Side-chain edits to a minibinder against a putative restriction endonuclease domain

The target was a putative restriction endonuclease domain-containing protein from Cyanophyceae: MIQALPKVTTFDEFVEFLPENSGVRYELHNGNIVEMAQPVGDHEESKGFLTVKLSRLIDRLDLPYLIPNQVIVRPEGKDSGYFPDILVVNRANLPNEPRWKKESVLSQGASIPLAIEIVSTNWRDDYHLKFADYEEMGVCEGIQRV

The starting binder was a 92-residue miniprotein: MIDEEEFSEIAALRVRESPRRIIFSVEFGGIKIIIIIRKTEGAEELLEVVLEVLRKYPKRRRREDGKDEDDDEDFEELIKLLEKVLRRFKRQ

Here is the predicted structure of the unmutated complex.
């Protein structure tokens, strides 16, 4: 990627940017495309262990939930797009997600009963912003923002 | 009010609650797991599974000095706090 001038990448531009067959993961952080580091084995082991246990619960309780792999979480109205390590999606809310069918994008907290991020303790600086965005998801449904 | 050293310890066991979400993190073995649960019907089952997984996850896998007890005590306090939160969900 070459940047000739500082610019903010819109969410729509980010979606068009995502490589079809890339081995590299990207996120969009407040208009900046961020290349995600290759995960280490401890990260993948934790993800796998949690995914198996969650899948068993979903199946055992017949919950209308999915654990998809490549869904973009977009905080409403922002130029940010995240790929949580484990994302539990409520199928019952997908009809309310306008960008779900064609782009695999979720913006509503009601679609996401659970998200899990697994990070190295060496990667500290940007998780506060991502954490705040996850906390704010669904806020358009509440009065406390007004 | 929270200094940087105390914040670092709290961040390892931090639980943050908002009107619509519970957010907490667990740190062990150089890995931090951040869990975000929406407060909806069924959240208690999700939290129970997450707690079960956290109890079974081998946090004691690599404390070469044999001092797993401190991690266990902090972990138990986190579990008790989250169980308190879980009881509030049941009254809904």

The binder's third strand paired with the target strand running from L114 to V119. On one side of this pairing, binder strands covered the target helix bearing F131, Y134 and E135. On the other, the binder's first helix lay against target F49, L50, L54 and L57. Every structure and outcome here is a model's prediction, untested by experiment. Each design was built on, and compared with, the best one so far, called the reference.

The first design carried I23→V, and predicted binding showed no clear change. In the binder's second strand, I23 had rested on target F131 and E135. The shorter valine could not be assessed because the complex was not reliably placed, leaving the tie doubtful. The reference stood.

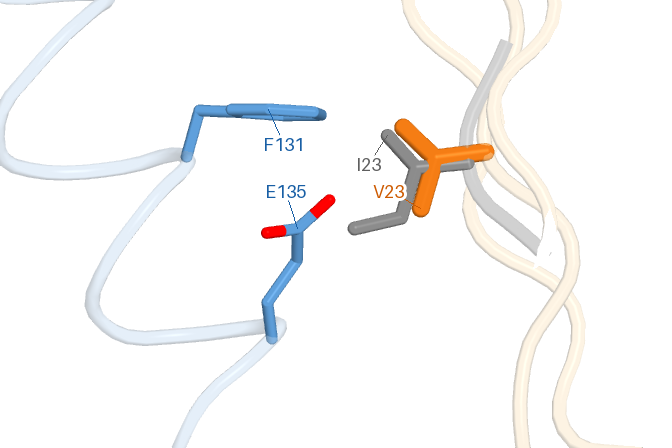
I23→V beside target F131 and E135, with the old side chain gray, the new one orange and target residues blue. Each close-up shows one of several predicted models, with close polar atoms joined by dashes; the text goes by what most predictions agree on, which may be fewer bonds.

With I37→L applied in the third strand, binding was predicted to improve. Isoleucine had only grazed target P113 and L114, whereas leucine settled against L114. Moving the branch farther from the backbone probably suited this nonpolar surface. This design became the reference.

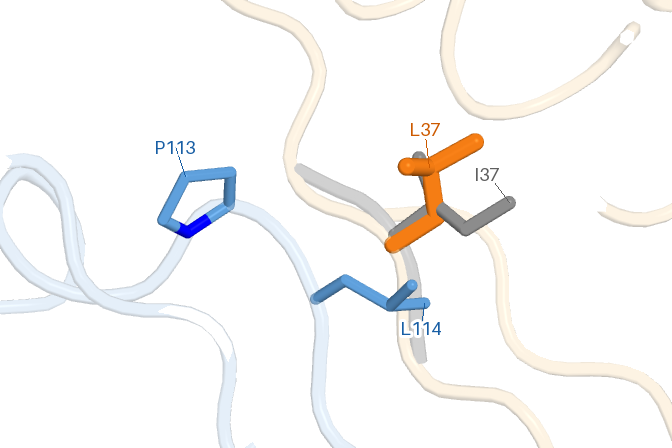
I37→L near target P113 and L114.

When the binder carried L46→M in its first helix, computed affinity rose sharply. Leucine had leaned on target Y65; methionine kept that contact and also reached L54, L57 and L114. Its longer, flexible chain plausibly filled the hydrophobic pocket better. The edit was carried forward.

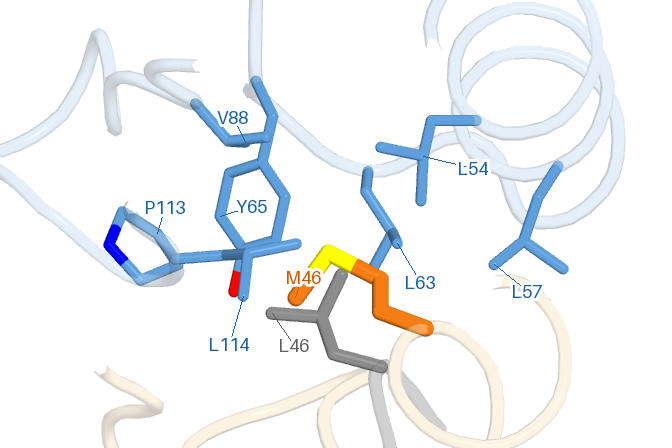
L46→M among target L54, L57, Y65 and L114.

Next came S18→T, R21→E, K32→R and I36→F, which together left modelled binding about level. In the binder's strands, T18 sat loosely by target V139, and E21 gained a hydrogen bond to the target's G138 backbone. R32 stayed on target Y127 but lost side-chain contact with V119 and T121, while F36 traded packing on target A115 for I112. Gains and losses may have cancelled, and none was kept.

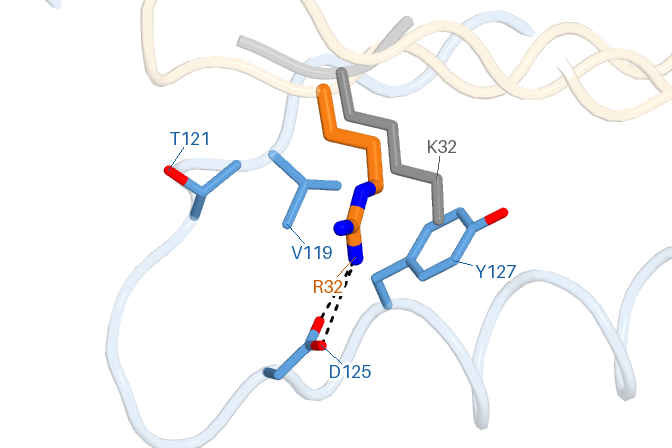
K32→R near target V119, T121 and Y127.

For R20→S, I23→F, V50→W and R61→I together, the predicted direction was downward. Binder F23 retained target F131 but lost E135, and helix residue W50 retained target L50 but lost I116. In the loops, S20 bonded to the target's G138 backbone and I61 remained peripheral. The bulky rings may have fitted poorly, but no edit could be singled out, and all were dropped.

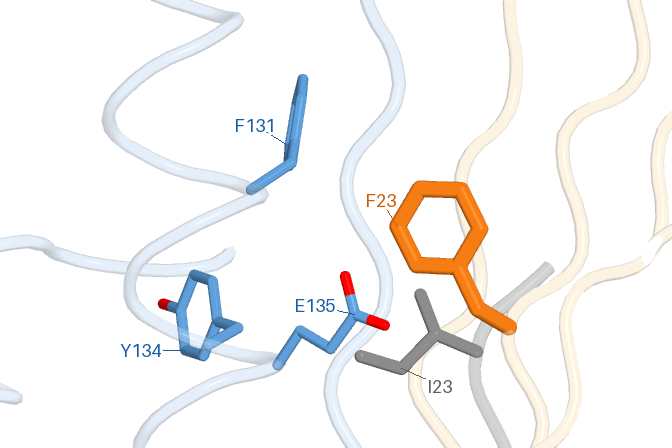
I23→F beside target F131, Y134 and E135.

With I34→S in the third strand, expected binding weakened. Serine preserved the backbone pairing with target E117, still touched F131, and added a hydrogen bond and packing with Y127. The contacts alone did not explain the decline, though a small polar group probably covered F131 less well. Isoleucine stayed.

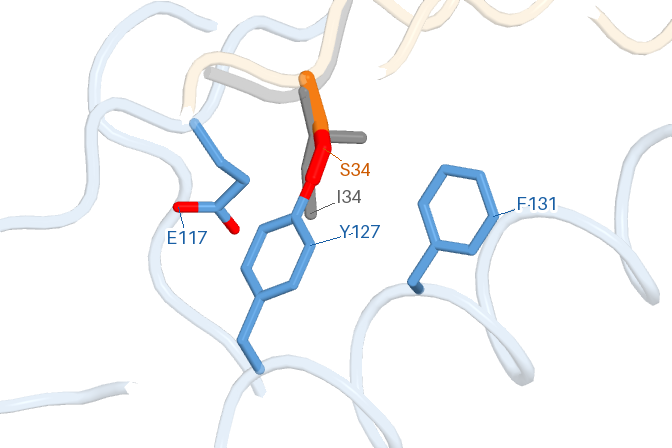
I34→S near target E117, Y127 and F131.

When the binder carried I33→T, predicted affinity held steady. Isoleucine had only skimmed target I116, E117 and I118, and threonine, also a branched residue suited to strands, skimmed I116 and E117. Elsewhere, binder I23 lost contact with target F131. The edit was not adopted.

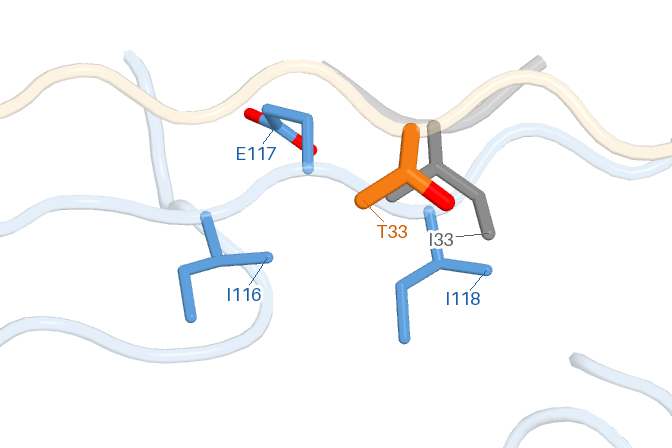
I33→T beside target I116, E117 and I118.

The next design combined I31→S, K32→I, I34→M and L37→K, and modelled binding fell steeply. All lay along the pairing strand, where K32 had contacted target V119, T121 and Y127, I34 had met target F131, and L37 target L114. No reliable complex emerged, so the cause was uncertain, although a charge facing L114 was one suspect. The reference was retained.

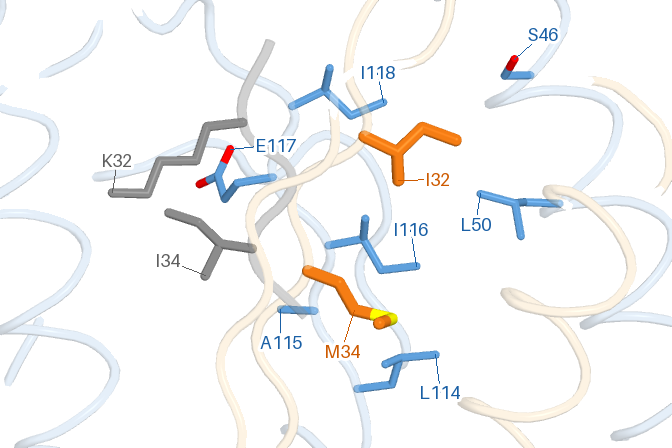
K32→I and I34→M laid onto the earlier design's pose, near target L114 to I118.

For I34→R, computed binding moved downward. The backbone bond to target E117 survived, but packing on F131 disappeared. Together with the serine result, this suggested that the aromatic surface preferred a nonpolar partner to either a small polar or a long charged one. The edit was discarded.

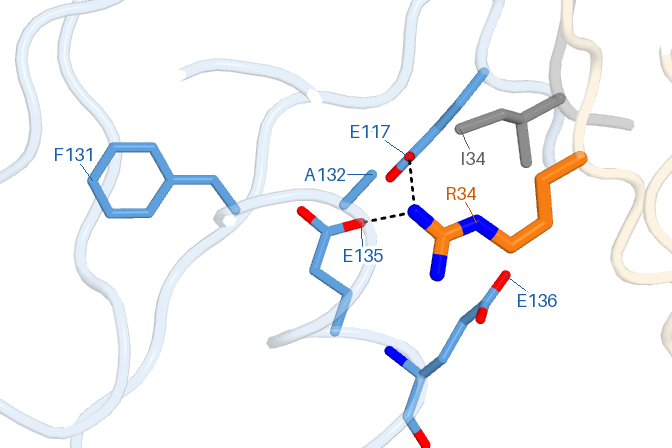
I34→R near target E117, F131 and E135.

With R60→Q applied in a binder loop, predicted binding was maintained. Arginine had hydrogen-bonded to target S46, whereas glutamine made no lasting contact. That bond apparently contributed little, as is common where water can substitute. The reference did not change.

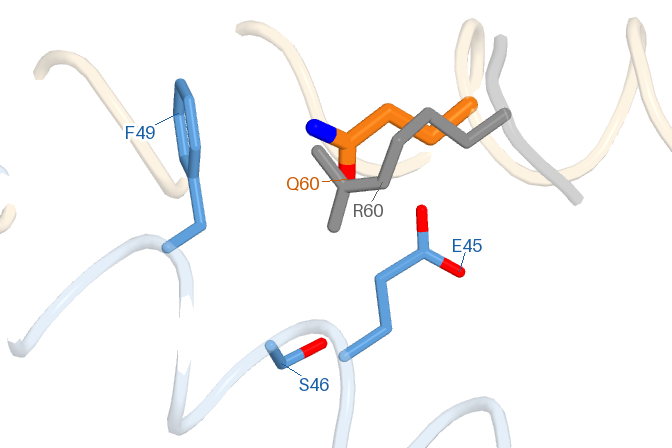
R60→Q near target E45, S46 and F49.

When the binder carried L37→N, expected affinity dropped greatly. Asparagine formed a hydrogen bond to the target's P113 backbone but gave up packing on L114. Although similar to leucine in size, its polar amide seemed a poor replacement for hydrophobic contact. Leucine was kept.

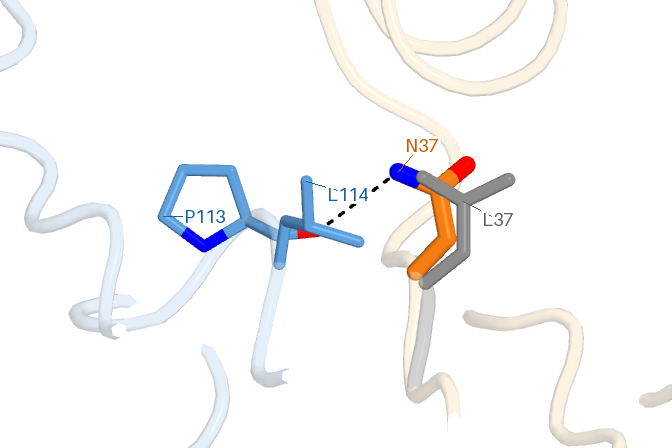
L37→N beside target P113 and L114.

Then came E27→Y in the second strand, which left modelled binding much as it was. Neither side chain engaged the target consistently, so the ring presumably had nothing to cover. Binder Y57 gained contacts with target D42 and S46, without evident benefit. The edit was set aside.

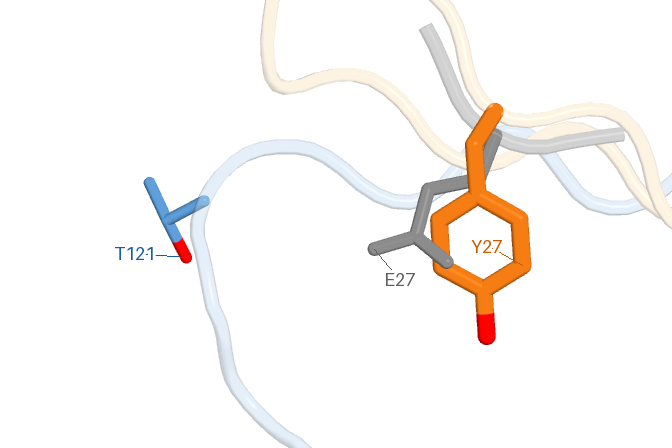
E27→Y with target T121.

For R21→H, I31→Q, I36→F and V53→A together, the predicted direction was upward. Binder H21 kept contact with target G138 and added packing and a hydrogen bond at the G109 backbone. F36 extended beyond target A115 and Y134 to I112, M137 and G138. Q31 remained marginal, and A53 still met target F49 and L50. Binder S18 also bonded to the target's G138 backbone. Fuller coverage of this patch may have helped, but I36→F had already appeared in a neutral combination, and credit belonged to the set. This design became the reference.

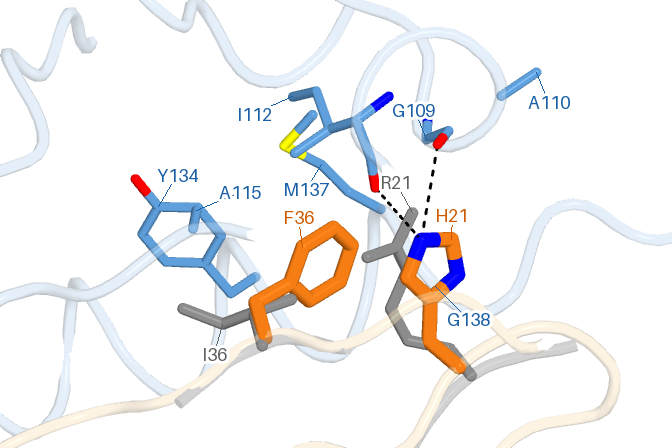
I36→F and R21→H near target G109, I112, Y134, M137 and G138.

With Y57→R applied in the loop after the first helix, computed binding stayed about the same. Tyrosine had rested on target S46, which arginine only brushed, suggesting that this edge contact mattered little. Tyrosine remained.

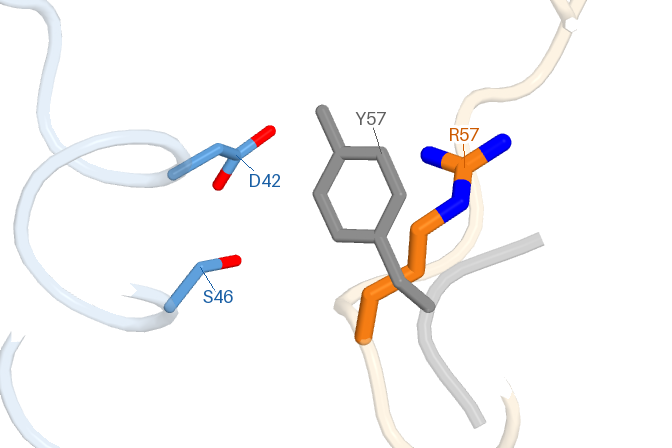
Y57→R near target D42 and S46.

When the binder carried I34→N, L37→Y, T40→A and E52→V, predicted affinity fell markedly. N34 lost packing on target Y127, K130 and F131, and V52 lost target F49. Y37, like leucine in this reference, hardly met target L114, while A40 stayed on target P113. The binder shifted, and its R16 left target F131 and E135. The decline agreed with earlier polar replacements of I34, although the edits were not separated. None was retained.

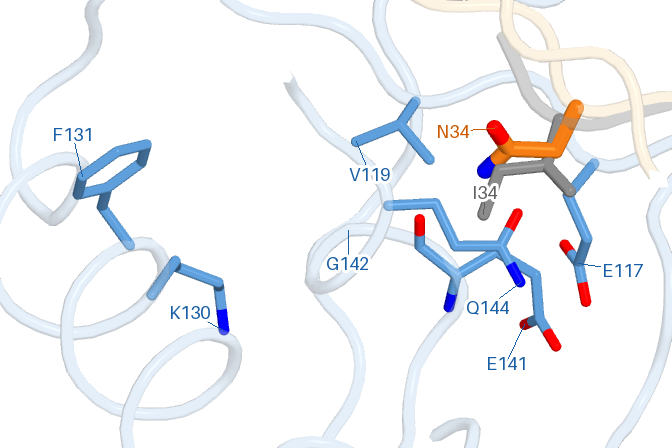
I34→N near target E117, K130 and F131.

Next was F36→L, which left expected binding essentially unchanged. Leucine kept the backbone bond to target A115 but lost the ring's packing, including that on I112, Y134 and M137. Binder H21 switched its hydrogen bond from target G109 to G138. The ring's broad contact therefore seemed dispensable, though the reference kept it.

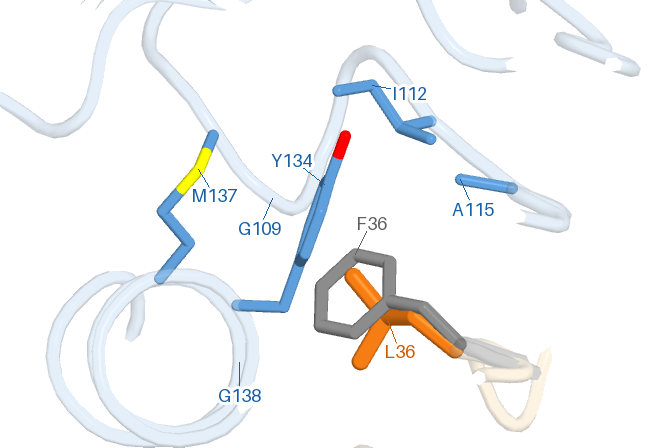
F36→L among target I112, A115, Y134 and M137.

For I33→T, now on the updated reference, the modelled direction was upward. Threonine gave up packing on target I118 and only skimmed that strand. Elsewhere, binder H21 gained a bond to the target's G138 backbone, and binder Y57 settled on target E45 and F49. Local contacts did not explain the gain; the earlier tie suggested that it depended on the surrounding sequence. The edit was kept.

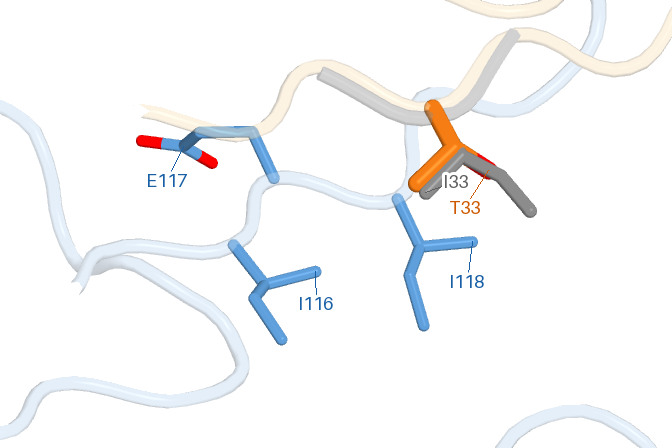
I33→T beside target I116, E117 and I118.

That last design was the best overall, carrying R21→H, I31→Q, I33→T, I36→F, I37→L, L46→M and V53→A. It was predicted to bind far better than the start, with a confidently modelled interface.

Its sequence was: MIDEEEFSEIAALRVRESPRHIIFSVEFGGQKTIIFLRKTEGAEEMLEVVLEALRKYPKRRRREDGKDEDDDEDFEELIKLLEKVLRRFKRQ

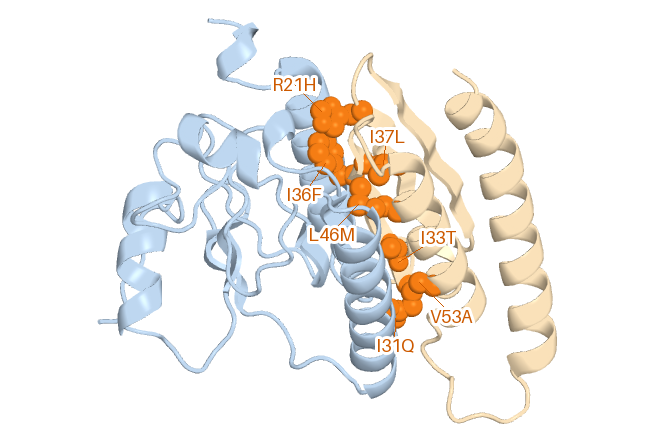
The final complex, with the target pale blue, the binder pale orange and side chains differing from the start as orange spheres.

For this target, the predictions favored backbone pairing from binder positions 32, 34, 36 and 38 to target V119, E117, A115 and P113, flanked by well-fitted nonpolar side chains. The clearest preferences were methionine at binder 46, in the pocket of target L54, L57, Y65 and L114; leucine at 37, beside target L114; and isoleucine at 34, against target F131. Position 36 accepted phenylalanine or leucine, histidine at 21 was supported only in combination, and threonine at 33 helped only in the later background.

Salt bridges from binder R16 to target E135, and from R20 and R38 to target E141, bordered the final interface, though their value was never isolated. Single edits at binder 27, 57 and 60 made little difference. The predictions argued most clearly against polar or charged residues at 34 and 37, even when these brought a new hydrogen bond.